Q: What are the two proteins here? The target is an MmcQ/YjbR family DNA-binding protein from Bacteroidota, and this may be one domain of it: MTYEAFKLHALRLPHAWPDFPFNSHTLAVKVGAKVFALTDSLTFDFINLKCKPETSLVLQAKYEGIKPAFHMNKKHWISVYINAGISDALIVSLMQDSYSLVYSTIPKKDISGLQQDSRTLKI
The binder is an 88-residue minibinder, which starts as: MTKDERRLALAAELMDIDEKELKRIIKRQAKRVGITYGQMLYFLTYLVPKGDVEAARRLAQKKTGKGPEVLEGLLEIEKEVEEINDAQ

The predicted pose of the binder on its target:
């Protein structure tokens, strides 16, 4: 997985948008006001993704390259290391799962605003 | 929003903790170390996307002369947040 491929997969999700909230190198991909993917754009060593706690434990036991995220709620966030033998298909699947989890937390009133914007996105 | 306000808001979201509580914890650790709140917040958010504690220590040493103390403070912040989250 390259950084450019990661961005393509993340930004193709409905209403996904990029932000640099900590500094010029920390890419946060958001839906609404919430982050579903976070990485360092210069090093691109790992991607931080939201995950269900039970799934997170299973993934960490199965994959050496999946670890609890630094300075995040470790029950709900994992770090997926790019060069640790994890397939691109799995990385994309985990990214989509993170998006879905975060999307489900958006208040219904804010979803209406997103849905209005999505009617203008035809790709 | 100021840069520090944006950093705090996202850090609190990622750590799943109230912004005011996180700010209080960061301020306490900054005071113990002898650096500003803004400096401690910067180092906290620097470490998140890199996961490289030695790089964070070196940067803190260069910027403040207190690299080991800053790193200890960052780890203590994480520990306090985890304790709060585990209590409820």
């Amino acid at each position: 997985m390259t950084y450019e491929a990661f961005k393509l997969h993340a930004l193709r999700l409905p209403h996904a948008w990029p932000d640099f909230p900590f500094n010029s190198h920390t890419l946060a991909v958001k839906v609404g006001a919430k982050v579903f993917a976070l990485t360092d754009s210069l090093t691109f060593d790992f991607i931080n993704l939201k995950c269900k706690p039970e799934t997170s434990l299973v993934l960490q036991a199965k994959y050496e390259g999946i670890k609890p995220a630094f300075h995040m709620n470790k029950k709900h966030w994992i770090s997926v290391y790019i060069n640790a033998g994890i397939s691109d298909a799995l990385i994309v699947s985990l990214m989509q799962d993170s998006y879905s989890l975060v999307y489900s937390t958006i208040p219904k009133k804010d979803i209406s605003g997103l849905q209005q914007d999505s009617r203008t996105l035809k790709i | 929003m100021t840069k520090d306000e944006r950093r705090l808001a996202l850090a609190a979201e990622l750590m799943d903790i109230d912004e005011k509580e996180l700010k209080r914890i960061i301020k306490r650790q900054a005071k113990r170390v002898g650096i500003t709140y803004g400096q401690m917040l910067y180092f906290l958010t620097y470490l998140v996307p890199k996961g490289d504690v030695e790089a964070a220590r070196r940067l803190a040493q260069k910027k403040t002369g207190k690299g080991p103390e800053v790193l200890e403070g960052l780890l203590e912040i994480e520990k306090e947040v985890e304790e709060i989250n585990d209590a409820q």

A: Everything here is computed, not measured: each effect comes from comparing the interface scores a structure prediction model gives. Whether any design really binds is unknown.

Q: Where does the binder sit?

A: On strands and loops of the target that mix greasy residues (P21, F22, V35, W77) with charged ones (D19, K34, D40, K74). In the starting model, the binder's helix 1 lies along F22, with R6 salt-bridged to D19. Helix 3 covers F22, H71 and T26, and helix 5 brings acids to K74 and K75.

Q: Take R6->A/L10->A, both on helix 1. Does this mutant strengthen, weaken or preserve binding?

A: Weakens, by this estimate. R6 loses its salt bridge with the target's D19, and A10 still meets P21 and F22 but not V35. The missing charge pair is a likely cost, though the two replacements can't be separated.

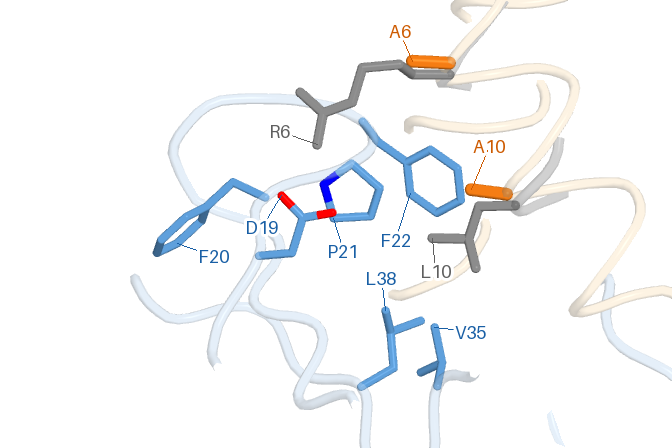
R6->A and L10->A near the target's D19, P21, F22 and V35, with old side chains gray, new ones orange and the target blue. In every panel, a dashed line is a polar contact in that particular model; a bond that most other predictions lack is treated as absent in the text.

Q: Compared with the best design so far, still the starting one, does L10->F/E82->W improve binding? Position 82 is on helix 5.

A: No, predicted binding declines. F10 reaches more of the target than L10, adding A28 and L38, while W82 finds no steady partner. Binder residue L44 also leaves H71. The wider contact at position 10 doesn't explain the loss.

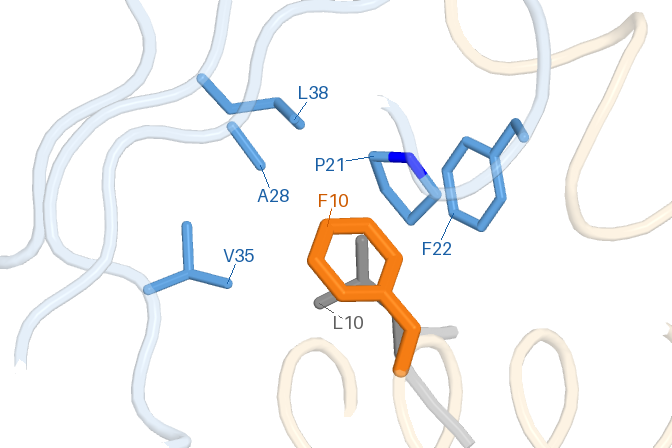
L10->F beside the target's P21, F22, A28, V35 and L38.

Q: Is L10->F/K50->Y an improvement or a regression? The binder's K50 ends helix 3, paired with the target's D40.

A: A regression, as predicted. F10 again spreads over A28 and L38. Y50 hydrogen-bonds to T26 and still touches D40, but an uncharged tyrosine can't keep the salt bridge. The binder's R7 also lets go of F22. Either change could contribute.

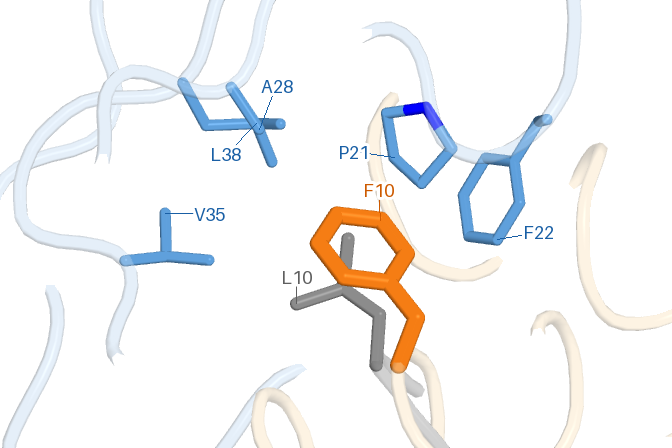
L10->F among the target's P21, F22, A28, V35 and L38.

Q: Does R6->L/G51->Y bind more tightly than the best design so far? G51 is in the loop after helix 3.

A: No, less tightly, in the prediction. L6 has no steady contact, so the D19 salt bridge is gone. Y51 does gain F70 and H71, where glycine has almost nothing. Leucine offers no charge to D19, which may outweigh that gain.

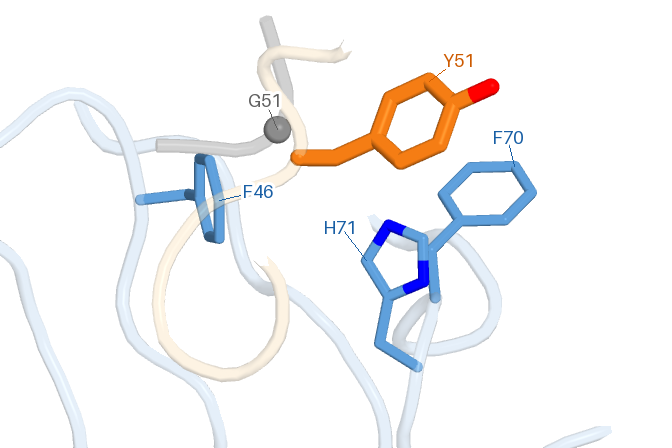
G51->Y near the target's F46, F70 and H71.

Q: What about A11->E/E13->K on helix 1: stronger, weaker or unchanged?

A: Stronger, by this estimate, so both replacements carry forward. E11 now packs against F22, which A11 only grazes. K13 gives up E13's contact with K34 and its hydrogen bond to the backbone of V35. That looks like a loss, so the contacts explain the gain only in part.

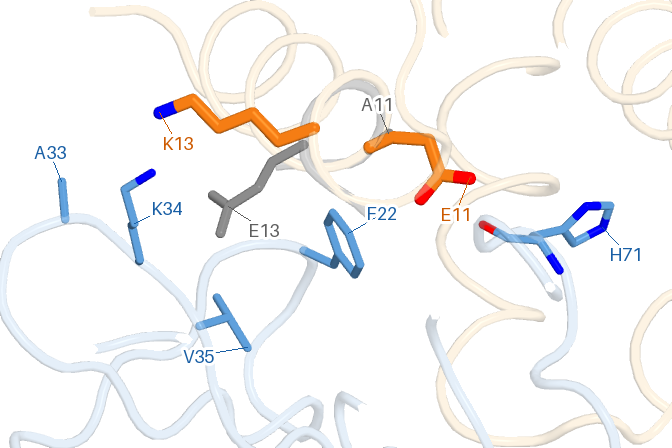
A11->E and E13->K near the target's F22, A33, K34, V35 and H71.

Q: On that new best design so far, does E11->V/K50->Y improve binding?

A: No, predicted binding falls a long way. V11 stays on F22. Y50 touches T26, T39, D40 and F46 and hydrogen-bonds to the backbone of T39, but the salt bridge to D40 is lost. R7 also leaves F22. More contacts evidently don't make up for what goes, perhaps the charge pair.

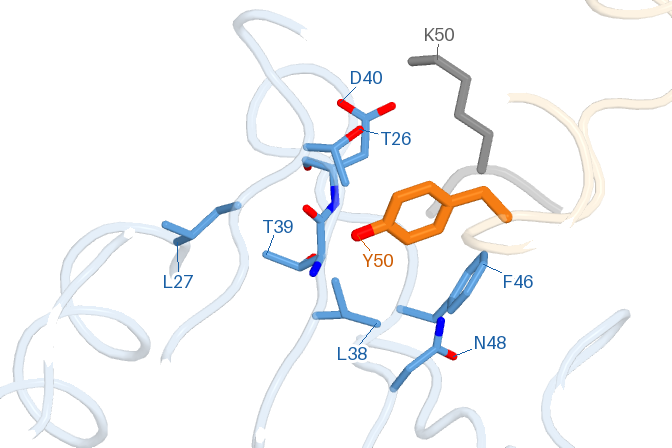
K50->Y among the target's T26, T39, D40 and F46.

Q: Is R6->Q/L44->Q an improvement or a regression? L44 sits on helix 3, against H71.

A: A large regression, as predicted. Q6 has no steady contact, and being neutral it can't pair with D19. Q44 still packs on H71. Losing the charge at position 6 is a plausible part of the cost, but Q44 may share it.

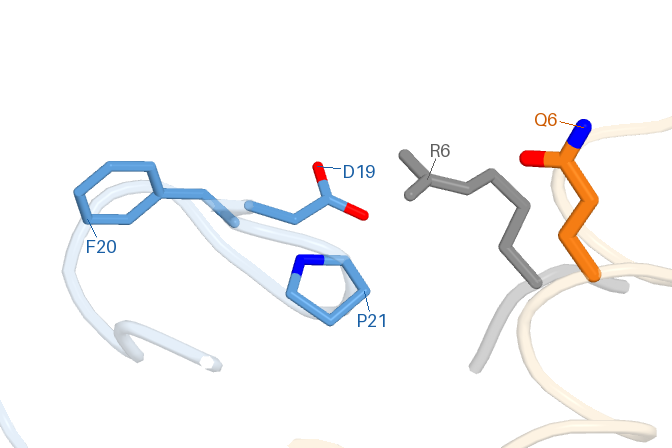
R6->Q near the target's D19, F20 and P21.

Q: Does L14->R/G51->K bind more tightly? L14 packs on F22, M72 and W77.

A: No, far less tightly, by the prediction. The model no longer places the binder with confidence, so new contacts can't be read. A charged arginine is probably a poor match for the greasy surroundings L14 fills, though K51 is also new.

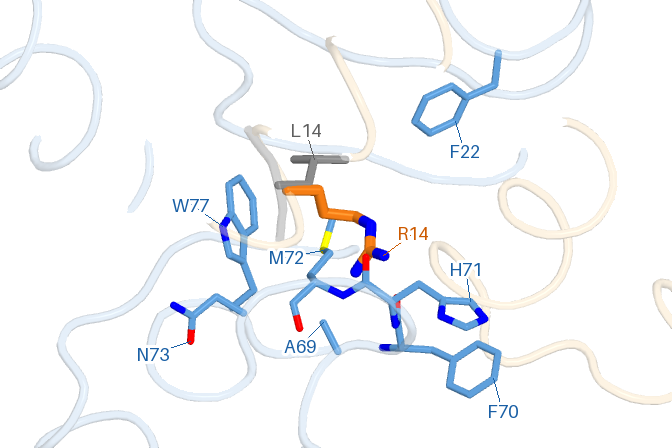
L14->R, laid onto the earlier design's pose, near the target's F22, M72, N73 and W77.

Q: And E11->D/E78->Q? E78, on helix 5, hydrogen-bonds to H71 and salt-bridges K74.

A: Much weaker, by this estimate, again with no trustworthy placement. Glutamine is neutral, so it can't hold the salt bridge to K74. That may matter, but D11 is a second suspect.

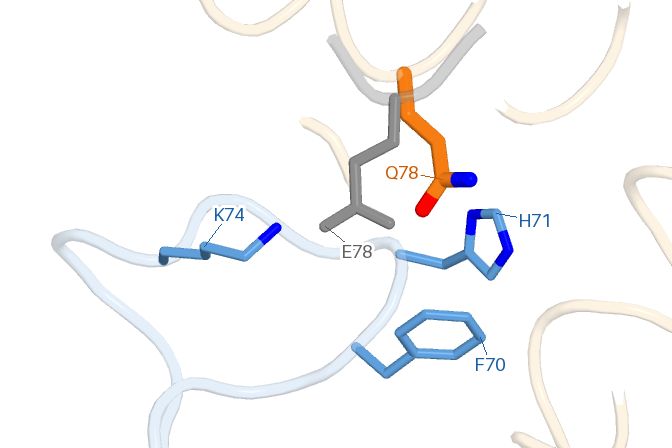
E78->Q near the target's F70, H71 and K74.

Q: With the same E11->D, does E78->I improve binding?

A: No, it declines sharply in the prediction, and the placement is unreliable here too. Isoleucine can neither pair with K74 nor hydrogen-bond to H71. Since D11 is present both times, position 78 can't take the blame alone.

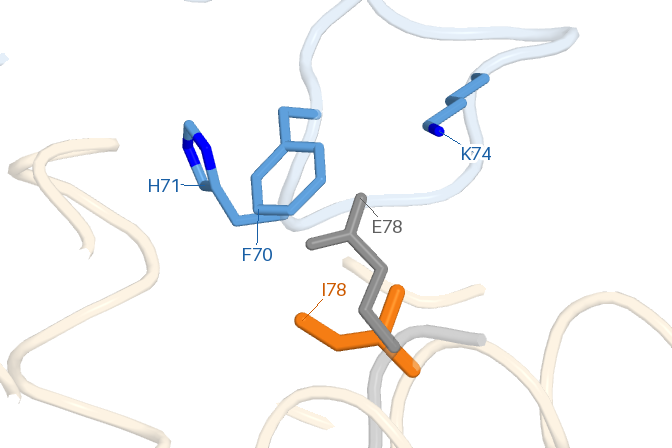
E78->I near the target's F70, H71 and K74.

Q: Is T45->V/E82->Q an improvement or a regression? T45 faces F22 from helix 3, and E82 lies near K74.

A: A large regression, as predicted. V45 keeps its place on F22, Q82 loses its slight touch on K74, and E78 no longer packs on H71. These modest shifts don't account for so big a drop.

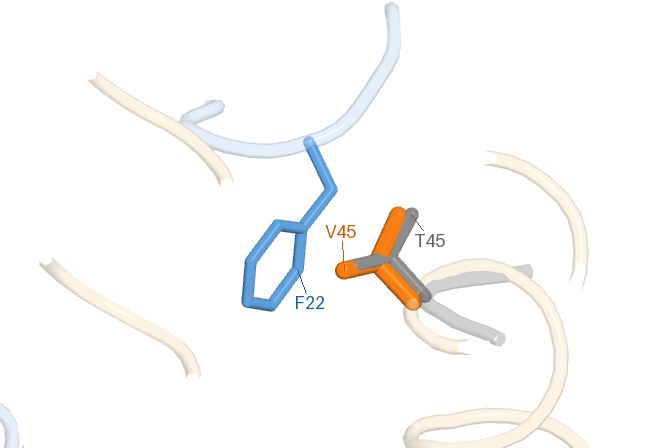
T45->V against the target's F22.

Q: Does D16->N/K50->I bind more tightly? D16, in the loop after helix 1, hydrogen-bonds to N73.

A: No, far less tightly, by the prediction. N16 still touches N73 but without the hydrogen bond, and I50 touches D40 without the salt bridge. Two polar links vanish together, a reasonable explanation that doesn't say which counts more.

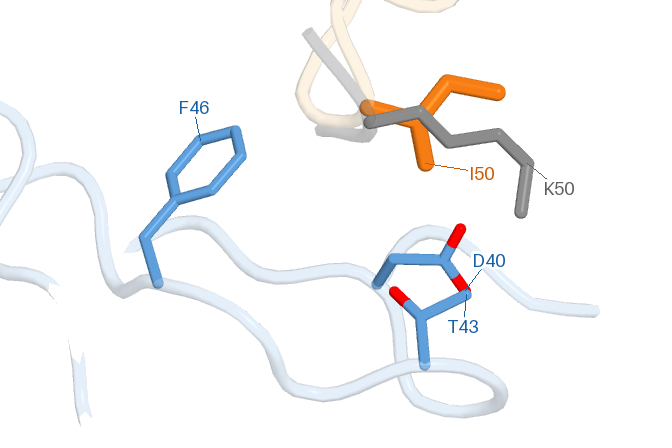
K50->I near the target's D40, T43 and F46.

Q: How does T45->V/P49->T do, with both positions on helix 3?

A: It strengthens binding, by this estimate, and becomes the best design so far. V45 still packs on F22. T49 keeps T26 and D40 and adds a hydrogen bond to T26, which proline's side chain can't make. Binder residues V48 and V53 also settle on H71 and F70. The new hydrogen bond may help, but the pair is untested apart.

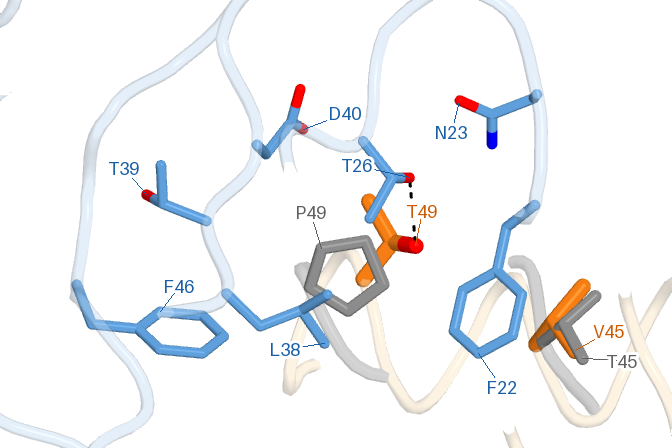
T45->V and P49->T near the target's F22, T26, T39 and D40.

Q: Does E11->A/K13->D improve on it? E11 now only grazes F22 and H71.

A: Yes, predicted binding improves, and both replacements are kept. A11 has no steady contact. D13 packs on K34 and hydrogen-bonds to the backbone of V35, where an acid suits the lysine better than K13 does. The binder also shifts, letting D16 salt-bridge the target's K50, so the credit isn't D13's alone.

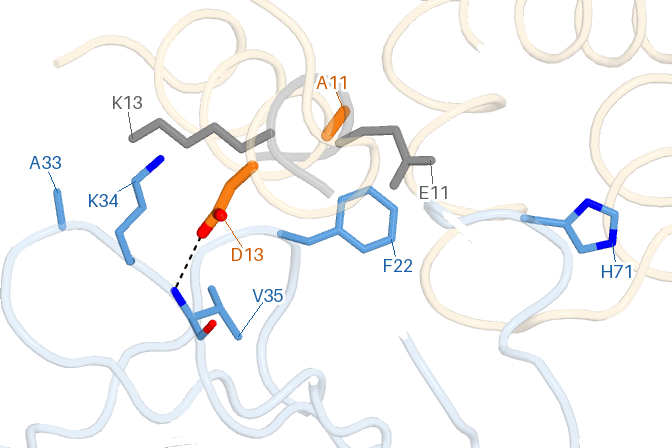
E11->A and K13->D near the target's F22, A33, K34 and V35.

Q: Is V45->W/V48->T an improvement or a regression?

A: A regression, as predicted. W45 spreads over P21, F22 and L38, but T48 only brushes its neighbors where V48 packs on H71. D13 also swaps its hydrogen bond at V35 for a salt bridge with K34. The more polar threonine may suit H71 less well; the tryptophan can't be cleared either.

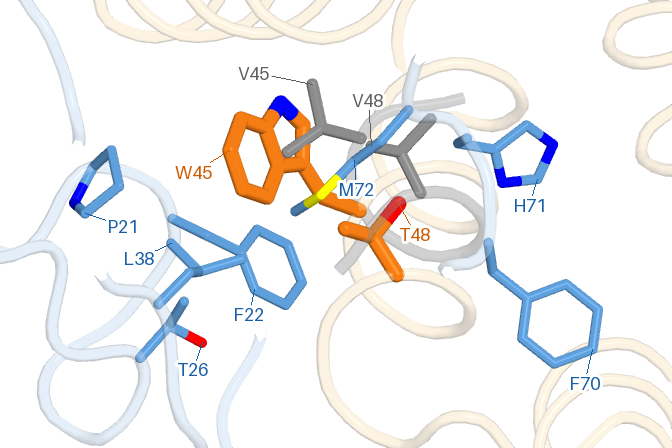
V45->W and V48->T near the target's P21, F22, L38 and H71.

Q: Does L47->A/E78->G bind more tightly? L47, on helix 3, packs on H71.

A: No, less tightly, in the prediction. A47 and G78 both retreat from H71, the hydrogen bond from position 78 goes, and E82 loses its salt bridge with K74. Two smaller side chains probably leave H71 poorly covered.

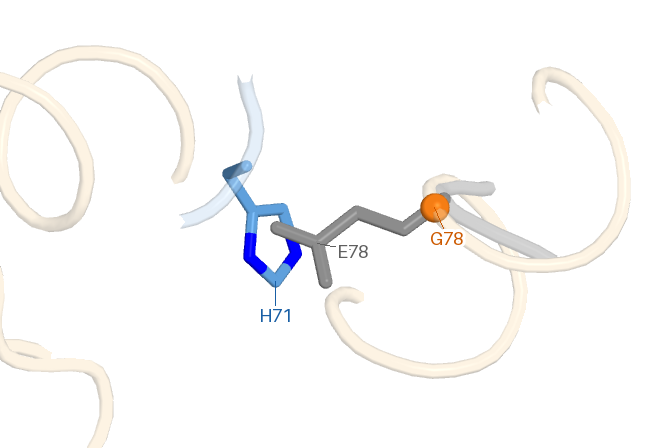
E78->G near the target's H71.

Q: And L10->A/T49->S: stronger, weaker or unchanged?

A: Weaker, by this estimate. A10 touches P21 and F22, yet Y42 and Y46 on helix 3 leave F22. S49 keeps T26 but loses L38, plausibly because serine lacks threonine's methyl group. Which replacement costs more is unclear.

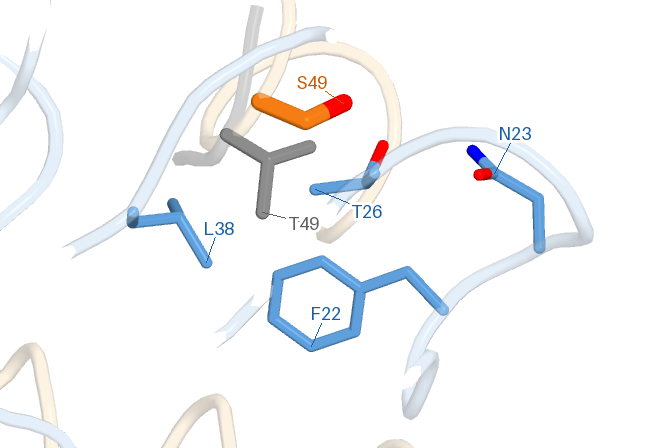
T49->S near the target's F22, T26 and L38.

Q: Does D16->N/L47->F improve binding?

A: No, predicted binding declines. N16 loses both the hydrogen bond to N73 and the salt bridge with the target's K50. F47 stays on H71, and E78 regains its salt bridge with K74. The losses at position 16 may outweigh that, unless the bulkier F47 is at fault.

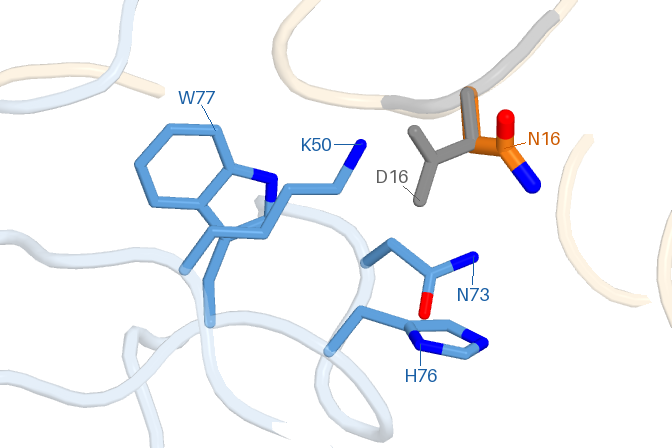
D16->N near the target's K50, N73, H76 and W77.

Q: Is D16->S/E82->S an improvement or a regression?

A: Neither; it is predicted to perform on par, so the best design so far stands. S16 keeps the hydrogen bond to N73 but not the salt bridge with the target's K50, and S82 drops the one with K74. Those two charge pairs seem to add little here.

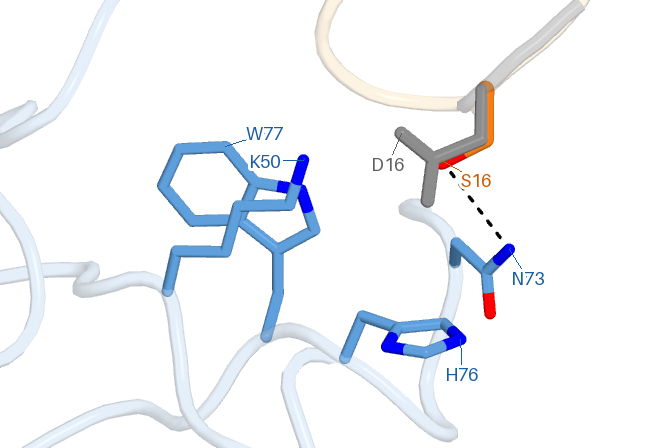
D16->S near the target's K50, N73, H76 and W77.

Q: Which design is best overall?

A: The one carrying E13->D, T45->V and P49->T relative to the start, with position 11 back to alanine. It is predicted to be far better than the starting design. Its sequence is: MTKDERRLALAADLMDIDEKELKRIIKRQAKRVGITYGQMLYFLVYLVTKGDVEAARRLAQKKTGKGPEVLEGLLEIEKEVEEINDAQ

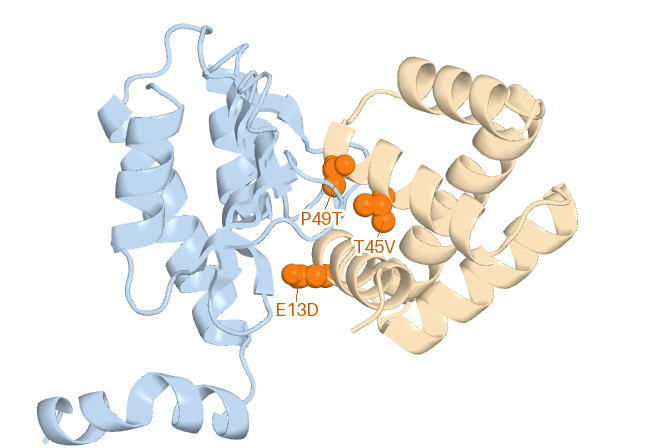
The whole final complex, with the target pale blue, the binder pale orange and the side chains that differ from the start as orange spheres.

Q: So what does this target want from a binder?

A: On helix 1, the predictions favor a positive residue at 6 facing D19: alanine, leucine and glutamine all do worse, though never tested alone. They favor leucine at 10, over both alanine and phenylalanine, and at 14, by M72 and W77. An acid at 13 suits K34 and V35's backbone, although K13 also appears in an improved mutant. Position 16 should keep its hydrogen bond to N73, which aspartate and serine do and asparagine doesn't.

On helix 3, a compact greasy residue at 45 suits F22. Valine there appears in both a gain and a large loss, so its partners matter. Threonine at 49 reaches T26 and L38, and leucine at 47 covers H71. On helix 5, glutamate at 78 serves H71, while 82 seems to tolerate serine.

What to avoid is charge in the greasy pocket around L14, and added bulk valued only for its extra contacts: F10, Y50 and W45 all touch more of the target, yet every mutant carrying them is predicted to be weaker. Most replacements came in pairs, so these lessons are leanings, not proofs.